The target is UPF0301 protein AUJ55_03205 from Pseudomonadota, or possibly one domain of it.

Target sequence: MTSTQAAFLSLSGRMLIAMPALEDPNFHKAVVLICEHTPEGALGLIVNRPVATYTVGQALAQMGIDCHNPAVAARFIYWGGPVQGEVGSVLHRPLGQWHTTLAVETTNTGMTVSRDILEAITQGEGPRDFMLMTGYAGWGEGQLEEEIKENTWIVAPFASEVLFDQRPELRWEAALDSMGIDREYEGHA

Starting binder: RRPETPAEARERRRLARIFRAFLERMAAASGREGPELIVFPRDPDGRRVLQVVLFTAEELDAFLERP

The two are predicted to dock like this:
């Protein structure tokens, strides 16, 4: 029996853009960064779902930590997806050197779960751009591949500007624009 | 809120194991004895305390198996 190790096409670092017909309310018009994609499954973070009632400053205060940068403290917590809502992470650029980081391909972007990034953020020494996430999106073996075959998602190349430089409510349309797709005139913000 | 079905529980656990494998790889690279994880509190009584927890392997398994 022969194993074919070189055939797997990883989508790590790609963005998934929810097609309008996707009816799952968890992912309606979602933009998802695929942080890791292996033959065993995929892990992603929704990047356009801020939790409007919960800020970074509030979360850090719960830990007994005063954030000294008002602009950082005012940022919203993001809902990263429907799986395990107690699991926190920080999606950030640049990659930096944090203790427990998944480097997202060669994108200079990381997903960090260790305390050191939170401490750095409160001291004004954190990554310049970040989203503090609760929960994540996950796909089991073969699931993401099947959803793409069924046209559930548009697969877009990594676009750092979409993730970090655009306001979350505009990211879905910005992700489409990053692909160079001609948009219909009208109806876009 | 309706109870989780057995199929939904199986899927959640399967996805949690994928995440756990990620944490194990990253913790091994860091040299720590177990993964450190940012944890948003479950809020059954309206109390919310964000924390960072250094898990043992058994504690992590138990944490990730929760619905």
């Amino acid at each position: 029996m022969t194993s074919t190790q070189a055939a797997f096409l990883s989508l790590s670092g790609r963005m998934l853009i929810a097609m309008p017909a996707l009816e799952d309310p968890n992912f309606h018009k979602a933009v998802v960064l695929i942080c890791e994609h292996t033959p065993e499954g995929a892990l992603g973070l929704i990047v356009n779902r801020p939790v409007a009632t919960y800020t970074v400053g509030q979360a850090l205060a719960q830990m007994g930590i005063d954030c000294h940068n008002p602009a950082v403290a005012a940022r919203f917590i993001y809902w990263g997806g429907p799986v395990q809502g107690e699991v926190g992470s920080v999606l950030h650029r640049p990659l930096g050197q944090w203790h427990t980081t998944l480097a997202v391909e060669t994108t200079n972007t990381g997903m960090t779960v260790s305390r050191d990034i939170l401490e750095a953020i409160t001291q004004g020494e954190g990554p310049r751009d970040f989203m503090l996430m609760t929960g994540y999106a996950g796909w089991g073996e073969g699931q993401l591949e099947e959803e793409i075959k069924e046209n559930t998602w548009i697969v877009a190349p990594f676009a750092s500007e979409v993730l970090f430089d655009q306001r979350p409510e505009l990211r879905w349309e910005a992700a489409l624009d990053s692909m160079g797709i001609d948009r219909e005139y009208e109806g876009h913000a | 809120r309706r109870p989780e079905t057995p199929a939904e529980a199986r899927e959640r656990r399967r996805l949690a194991r994928i995440f756990r494998a990620f944490l194990e790889r990253m913790a091994a690279a860091s040299g720590r004895e177990g993964p450190e994880l940012i944890v948003f509190p479950r809020d059954p009584d309206g109390r919310r305390v964000l924390q960072v927890v250094l898990f043992t392997a058994e504690e992590l398994d138990a944490f990730l198996e929760r619905p």

All the structures here are computed, and every outcome is a prediction from the modelled interface rather than a measurement.

The first variant changes the binder's phenylalanine 19 to glutamate, and we'd expect binding to be far weaker than that of the starting design, our baseline. Phe19 reaches from the first helix to the target's Leu43, Val87 and Tyr136. With glutamate, no reliable complex emerges, probably because a charge is costly to bury against such a greasy patch.

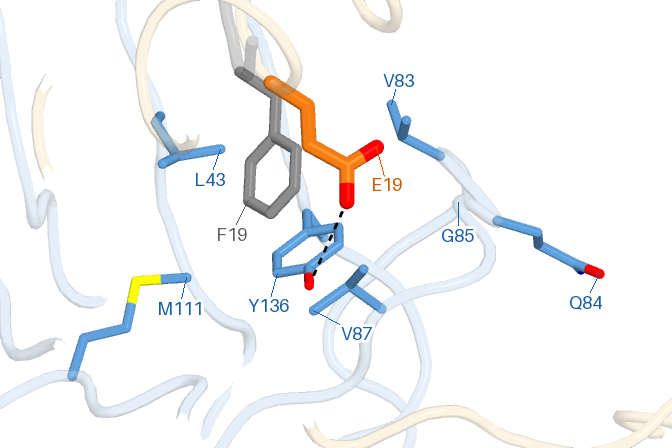
Phenylalanine 19 to glutamate near the target's Leu43, Val87 and Tyr136, with the old side chain gray, the new one orange and target residues blue. In every panel, a dashed line is a polar contact in that particular model; the text follows the consensus of the predictions, so the two can differ.

With glutamate 36 to leucine, arginine 42 to methionine and valine 49 to phenylalanine, the predicted interaction is weakened. Leu36 still rests against the target's Arg115 but gives up a salt bridge and a hydrogen bond, while Met42 loses the arginine's links to the target's Glu86. Phe49 adds packing on the target's Gln62. The lost charge pairs may be the cost, though the edits can't be separated.

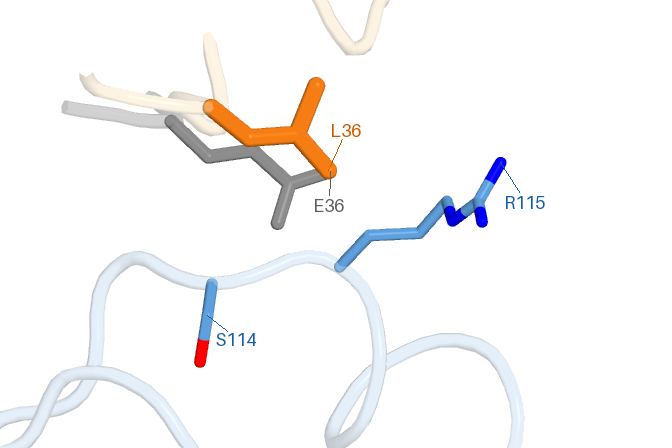
Glutamate 36 to leucine, beside the target's Ser114 and Arg115.

Phenylalanine 63 to leucine yields a much looser binder in the prediction. The ring, on the binder's second helix, lies against the target's Glu86 and Val87, and the leucine variant has no dependable placement. Leucine is hydrophobic too, so the ring's size or flat shape seems to matter.

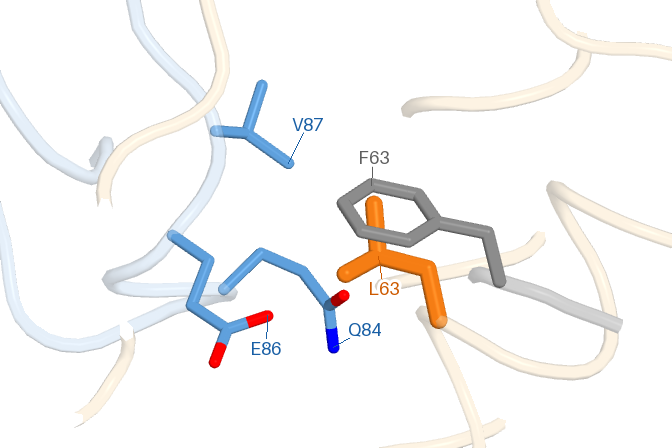
Phenylalanine 63 to leucine, with the target's Gln84, Glu86 and Val87.

With glutamine 51 to arginine, the binder is predicted to hold the target more firmly. Gln51, on the second strand, only grazes the target's Met63. The longer arginine reaches the backbone of the target's Gln62 and forms a hydrogen bond, a plausible source of the gain. This variant becomes the baseline.

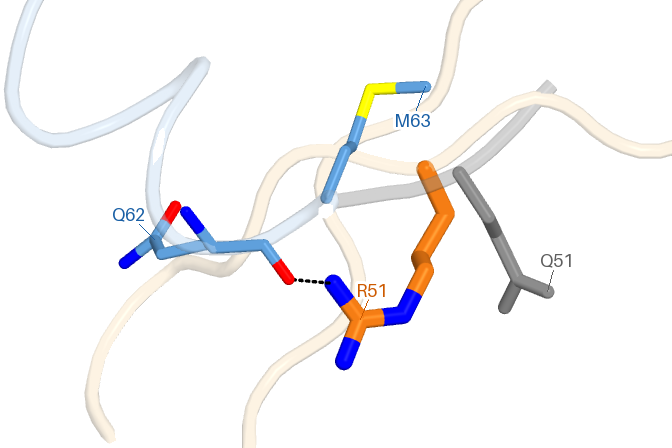
Glutamine 51 to arginine, next to the target's Gln62 and Met63.

A variant carrying proline 41 to glutamine, valine 52 to glutamate and arginine 66 to lysine falls far below the baseline in computed binding. Glu52 gains a salt bridge to the target's Arg115 but loses valine's packing on its Met63. Lys66 keeps the salt bridge to the target's Glu86, and Gln41 makes no lasting contact. The binder's Arg48 and Leu50 also shed some packing. Whichever edit is responsible, an extra charge pair does not rescue the set.

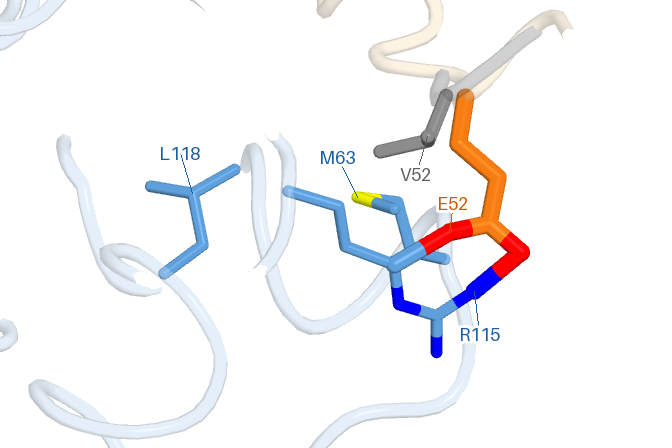
Valine 52 to glutamate, among the target's Met63, Arg115 and Leu118.

For serine 30 to glutamine, we'd expect weaker binding than the baseline's. Ser30, on the first helix, only brushes the target's His99, whereas glutamine packs against it and hydrogen bonds to both His99 and Thr100. The contacts look richer, so they don't explain the decline.

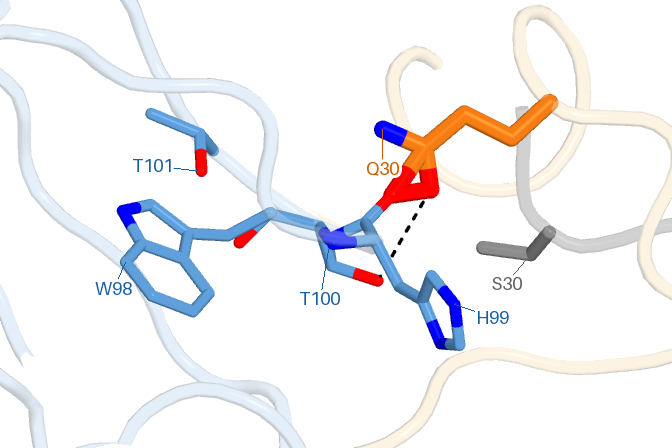
Serine 30 to glutamine near the target's His99 and Thr100, with the old binder laid onto the new pose.

In the proline 41 to asparagine variant, the modelled interaction is weakened. Either residue makes only glancing contact with the target's Glu86. Farther along the loop, the binder's Arg48 trades packing on the target's Gly85 and Glu86 for Tyr54, and the binder's Leu50 leaves the target's Leu118. Both variants that replace this proline fare worse, suggesting that its rigidity helps shape the loop.

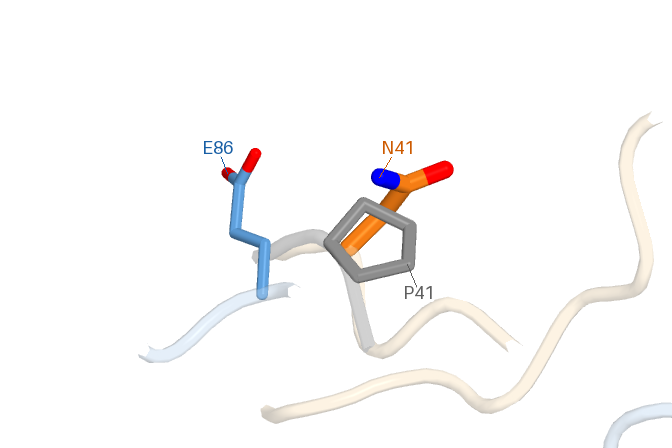
Proline 41 to asparagine, beside the target's Glu86.

Together, alanine 16 to serine, methionine 26 to glutamine and arginine 51 to tyrosine yield a binder predicted to be about equivalent to the baseline. Ser16 stays at the fringe, Gln26 keeps the target's Thr100 but loses Thr101, and Tyr51 gives up the hydrogen bond to the target's Gln62. Meanwhile, the binder's Arg14 finds the target's Gln143, and its Ile18 meets the target's Glu36 and Glu40. Gains and losses may cancel, and the baseline stays.

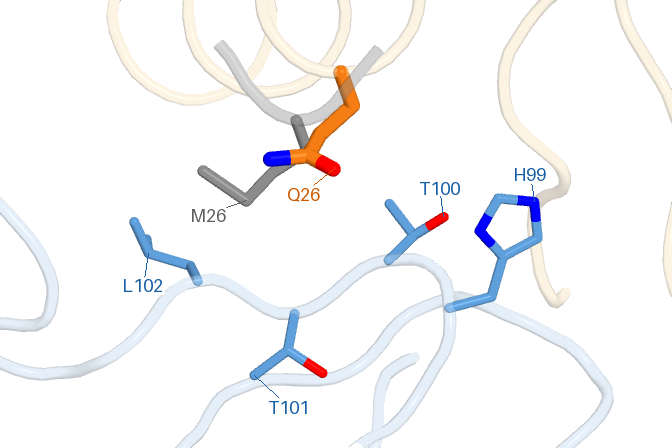
Methionine 26 to glutamine, by the target's Thr100, Thr101 and Leu102.

With valine 39 to alanine, the binder is expected to hold the target less firmly. Both side chains sit just at the edge of the target's Glu86 and Gly88, but the neighboring binder residue Phe40 loses its packing on Glu86. Valine favors strands more than alanine does, so it may help by steadying the binder's first strand.

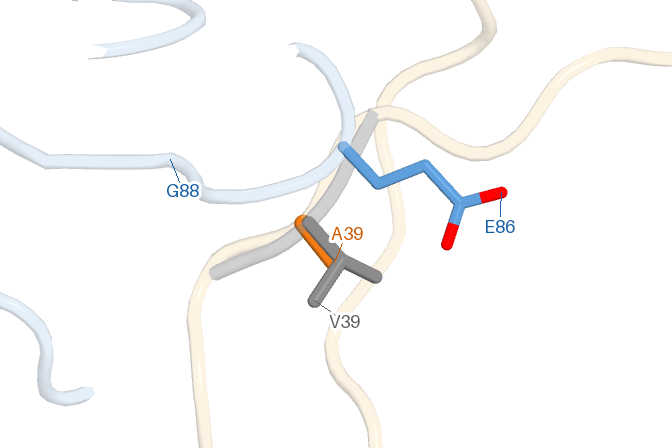
Valine 39 to alanine, near the target's Glu86 and Gly88.

Carrying phenylalanine 40 to glutamate, the binder badly underperforms the baseline in predicted binding. Phe40 nestles among target residues including Tyr54, Ile77, Leu132 and Thr134, while its backbone hydrogen bonds to the target's Glu86. The variant has no convincing bound arrangement, likely because this largely nonpolar pocket offers little to a carboxylate.

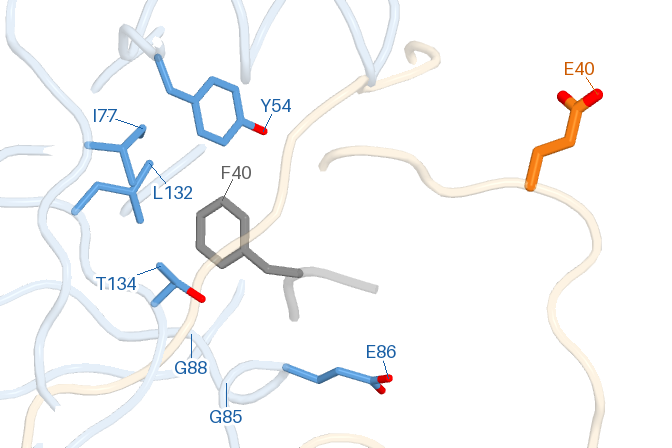
Phenylalanine 40 to glutamate among the target's Tyr54, Ile77, Leu132 and Thr134, with the variant laid onto the earlier pose.

For arginine 14 to glutamate, we'd expect binding on par with the baseline's. Arg14 skims the target's Gly140 and Glu141. Glutamate packs on Gly140 and hydrogen bonds to the backbone of Glu141, but also brings two negative charges close together. These effects may offset each other, and the edit is not kept.

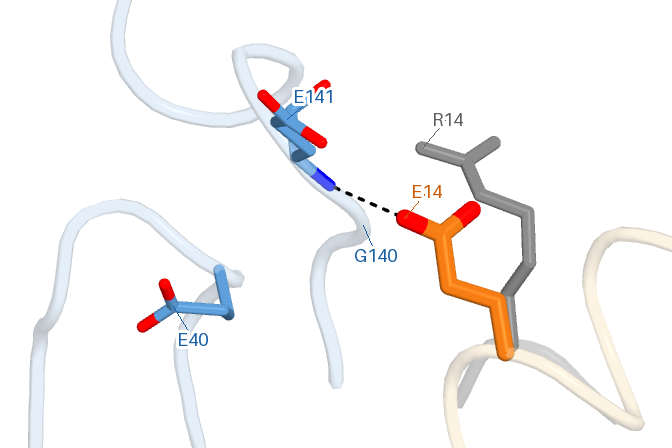
Arginine 14 to glutamate, near the target's Gly140 and Glu141.

With alanine 21 to methionine, phenylalanine 22 to tyrosine and leucine 50 to tryptophan, the predicted interaction is strengthened. Met21 reaches the target's Glu40, where alanine had no steady partner. Tyr22 keeps the target's Leu43, trades Leu102 and Val113 for Glu36 and Thr38, and hydrogen bonds to Thr38 and the Gly41 backbone, something its added hydroxyl could allow.

In the binder's loop, Trp50 retains the target's Ala59 and Met63, lets go of Tyr54 and Leu118, and extends to Ile77, Leu132 and Thr134. It appears to share the pocket with the binder's Phe40, which loses some packing, including on Leu132. No single edit can take the credit, and all three join the baseline.

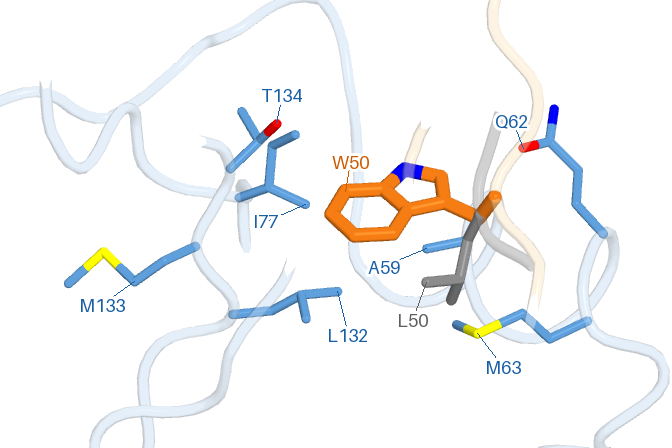
Leucine 50 to tryptophan, among the target's Ala59, Met63, Ile77, Leu132 and Thr134.

Alanine 27 to asparagine yields a binder that is computed to bind about as well as the baseline. Old and new side chains alike only graze the target's Thr100, so this helix position seems to have little at stake. The baseline keeps its alanine.

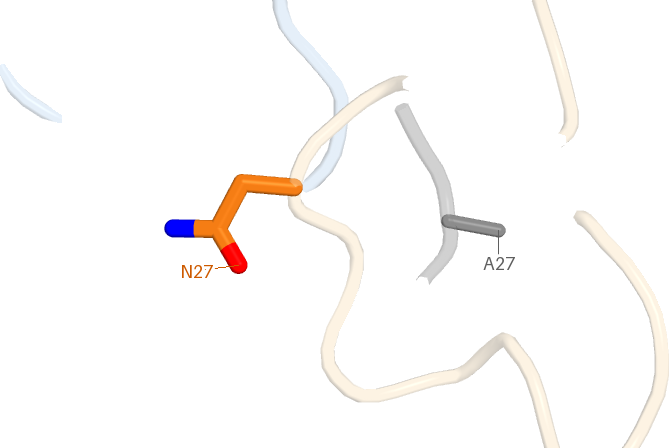
Alanine 27 to asparagine, with the old binder laid onto the new pose and no target residue close enough to draw.

With arginine 25 to tyrosine, isoleucine 38 to leucine and valine 39 to serine, the binder is predicted to hold the target far less firmly. Arg25 and Val39 have only marginal contacts in the baseline, but Ile38 pairs its backbone with the target's Gly88 and Val113 and packs on its Ser114 and Leu118. No trustworthy complex is found. Losing two adjacent beta-branched residues could unsettle the strand, although Tyr25 may also contribute.

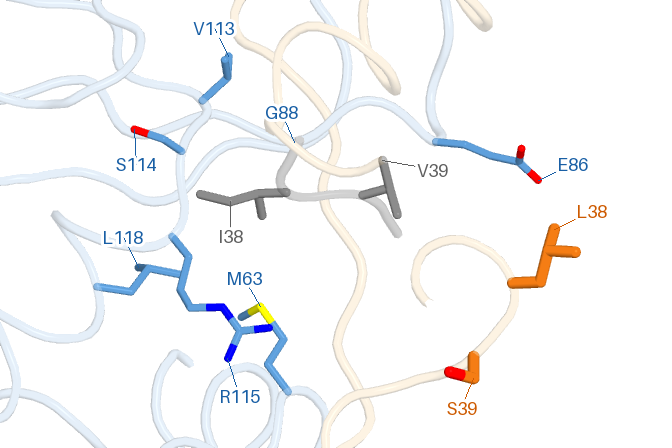
Isoleucine 38 to leucine and valine 39 to serine near the target's Gly88, Val113 and Leu118, with the variant laid onto the earlier pose.

A variant carrying arginine 14 to lysine, isoleucine 38 to valine and arginine 42 to leucine trails the baseline by a wide margin in modelled binding. Lys14 remains peripheral. Val38 preserves the backbone pairing but no longer packs on the target's Val113, and Leu42 loses a backbone hydrogen bond to the target's Glu86. The binder's Trp50, Val52 and Phe63 lose contacts too, so the damage may be spread across the interface.

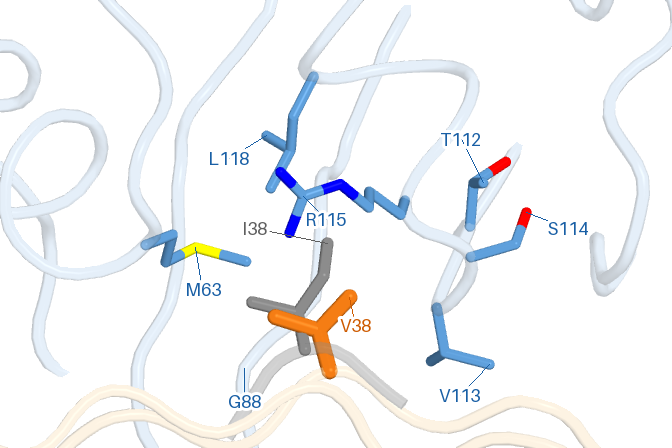
Isoleucine 38 to valine, by the target's Gly88, Val113, Ser114 and Leu118.

For valine 49 to alanine, we'd expect binding to be much weaker than the baseline's. Val49 packs on the target's Gln62, which alanine scarcely reaches. The binder's Arg42 and Arg48 also lose hydrogen bonds to the target's Glu86, Gly85 and Thr134. Despite some new packing elsewhere, the drop is large, perhaps because valine holds this loop in position.

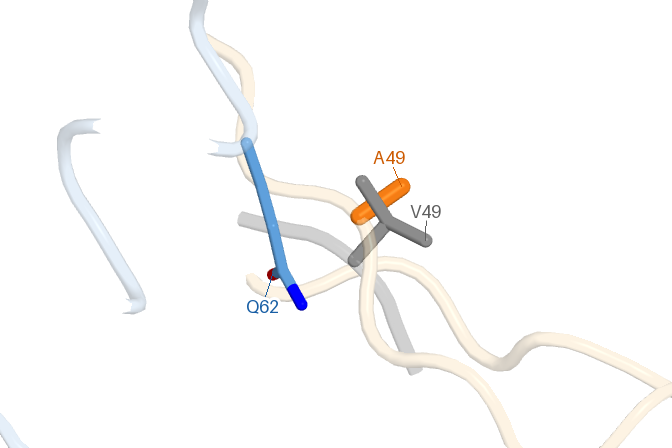
Valine 49 to alanine, beside the target's Gln62.

With tyrosine 22 to phenylalanine, phenylalanine 40 to leucine and tryptophan 50 to leucine, the computed interaction is greatly weakened. Phe22 lacks the hydrogen bonds to the target's Thr38 and Gly41. Leu40 keeps its backbone bond to the target's Glu86 but loses Tyr54, and Leu50 no longer reaches the target's Ile77 or Thr134. Two leucines may leave the shared pocket underfilled, though the edit at 22 confounds that reading.

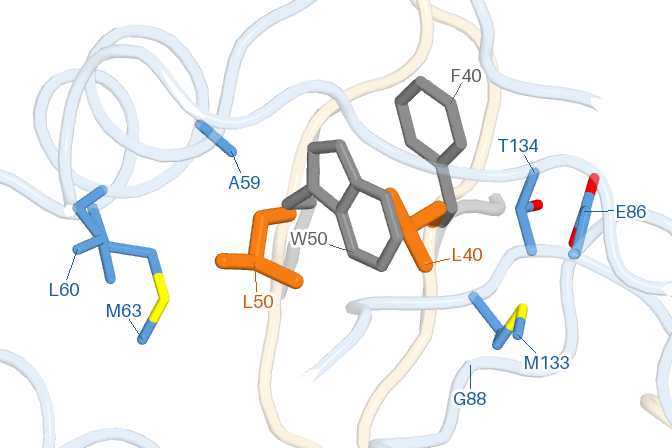
Tryptophan 50 to leucine and phenylalanine 40 to leucine, with the target's Ala59, Met63, Glu86 and Thr134.

Proline 35 to tyrosine yields a tighter binder in the prediction. Neither residue, on the first strand, makes steady contact with the target, but the binder's Met26 gains packing on the target's Thr100 and Val113. The benefit is presumably indirect, perhaps because removing proline lets the strand and helix settle differently. The edit is kept.

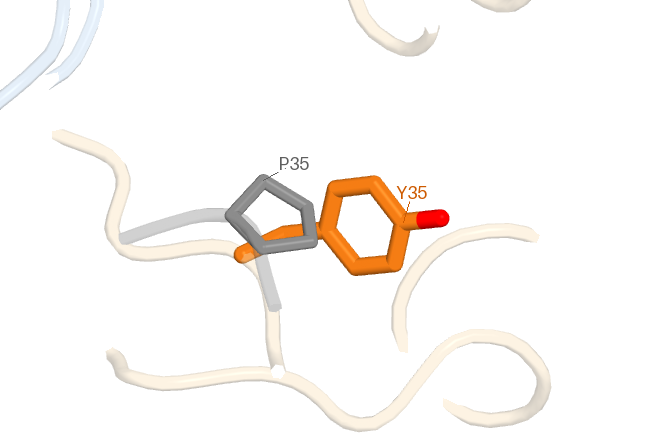
Proline 35 to tyrosine, with no target residue close enough to draw.

That variant is the best overall, predicted to bind far better than the start through a confidently modelled interface. It carries Met21, Tyr22, Tyr35, Trp50 and Arg51.

Final binder: RRPETPAEARERRRLARIFRMYLERMAAASGREGYELIVFPRDPDGRRVWRVVLFTAEELDAFLERP

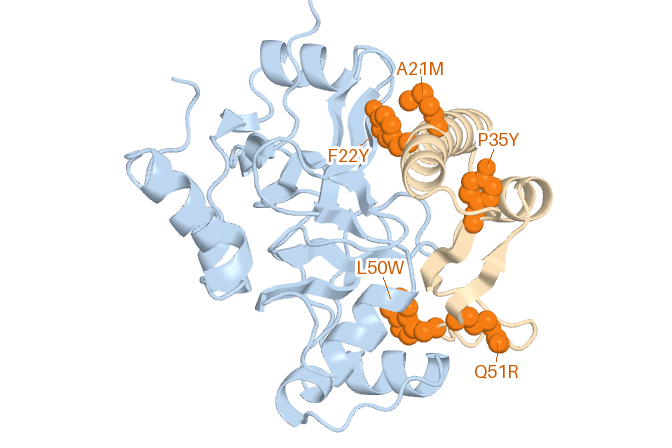
The final complex, with the target pale blue, the binder pale orange and the side chains that differ from the start as orange spheres.

The predictions favor a binder anchored by aromatic side chains: Phe19 on the target's Leu43, Val87 and Tyr136; Phe40 and Trp50 in the pocket lined by the target's Tyr54, Met63, Ile77, Leu132 and Thr134; and Phe63 against the target's Glu86. They also favor a strand that pairs with the target's Gly88 and Val113, with beta-branched Ile38 and Val39, followed by a loop that retains Pro41 and Val49.

Around that core, the best-ranked design uses Tyr22 to hydrogen bond with the target's Thr38 and Gly41, Glu36 to engage the target's Arg115, and Arg42, Arg48 and Arg66 to reach the target's Gly85 and Glu86, though none of these is tested alone. Arg51 and Tyr35 each improve predicted binding individually, while binder positions 14 and 27 tolerate the substitutions tried.

The predictions argue against acidic residues at binder positions 19 and 40, smaller side chains at 39, 49 and 63, and glutamine at 30, where extra hydrogen bonds come with weaker computed binding.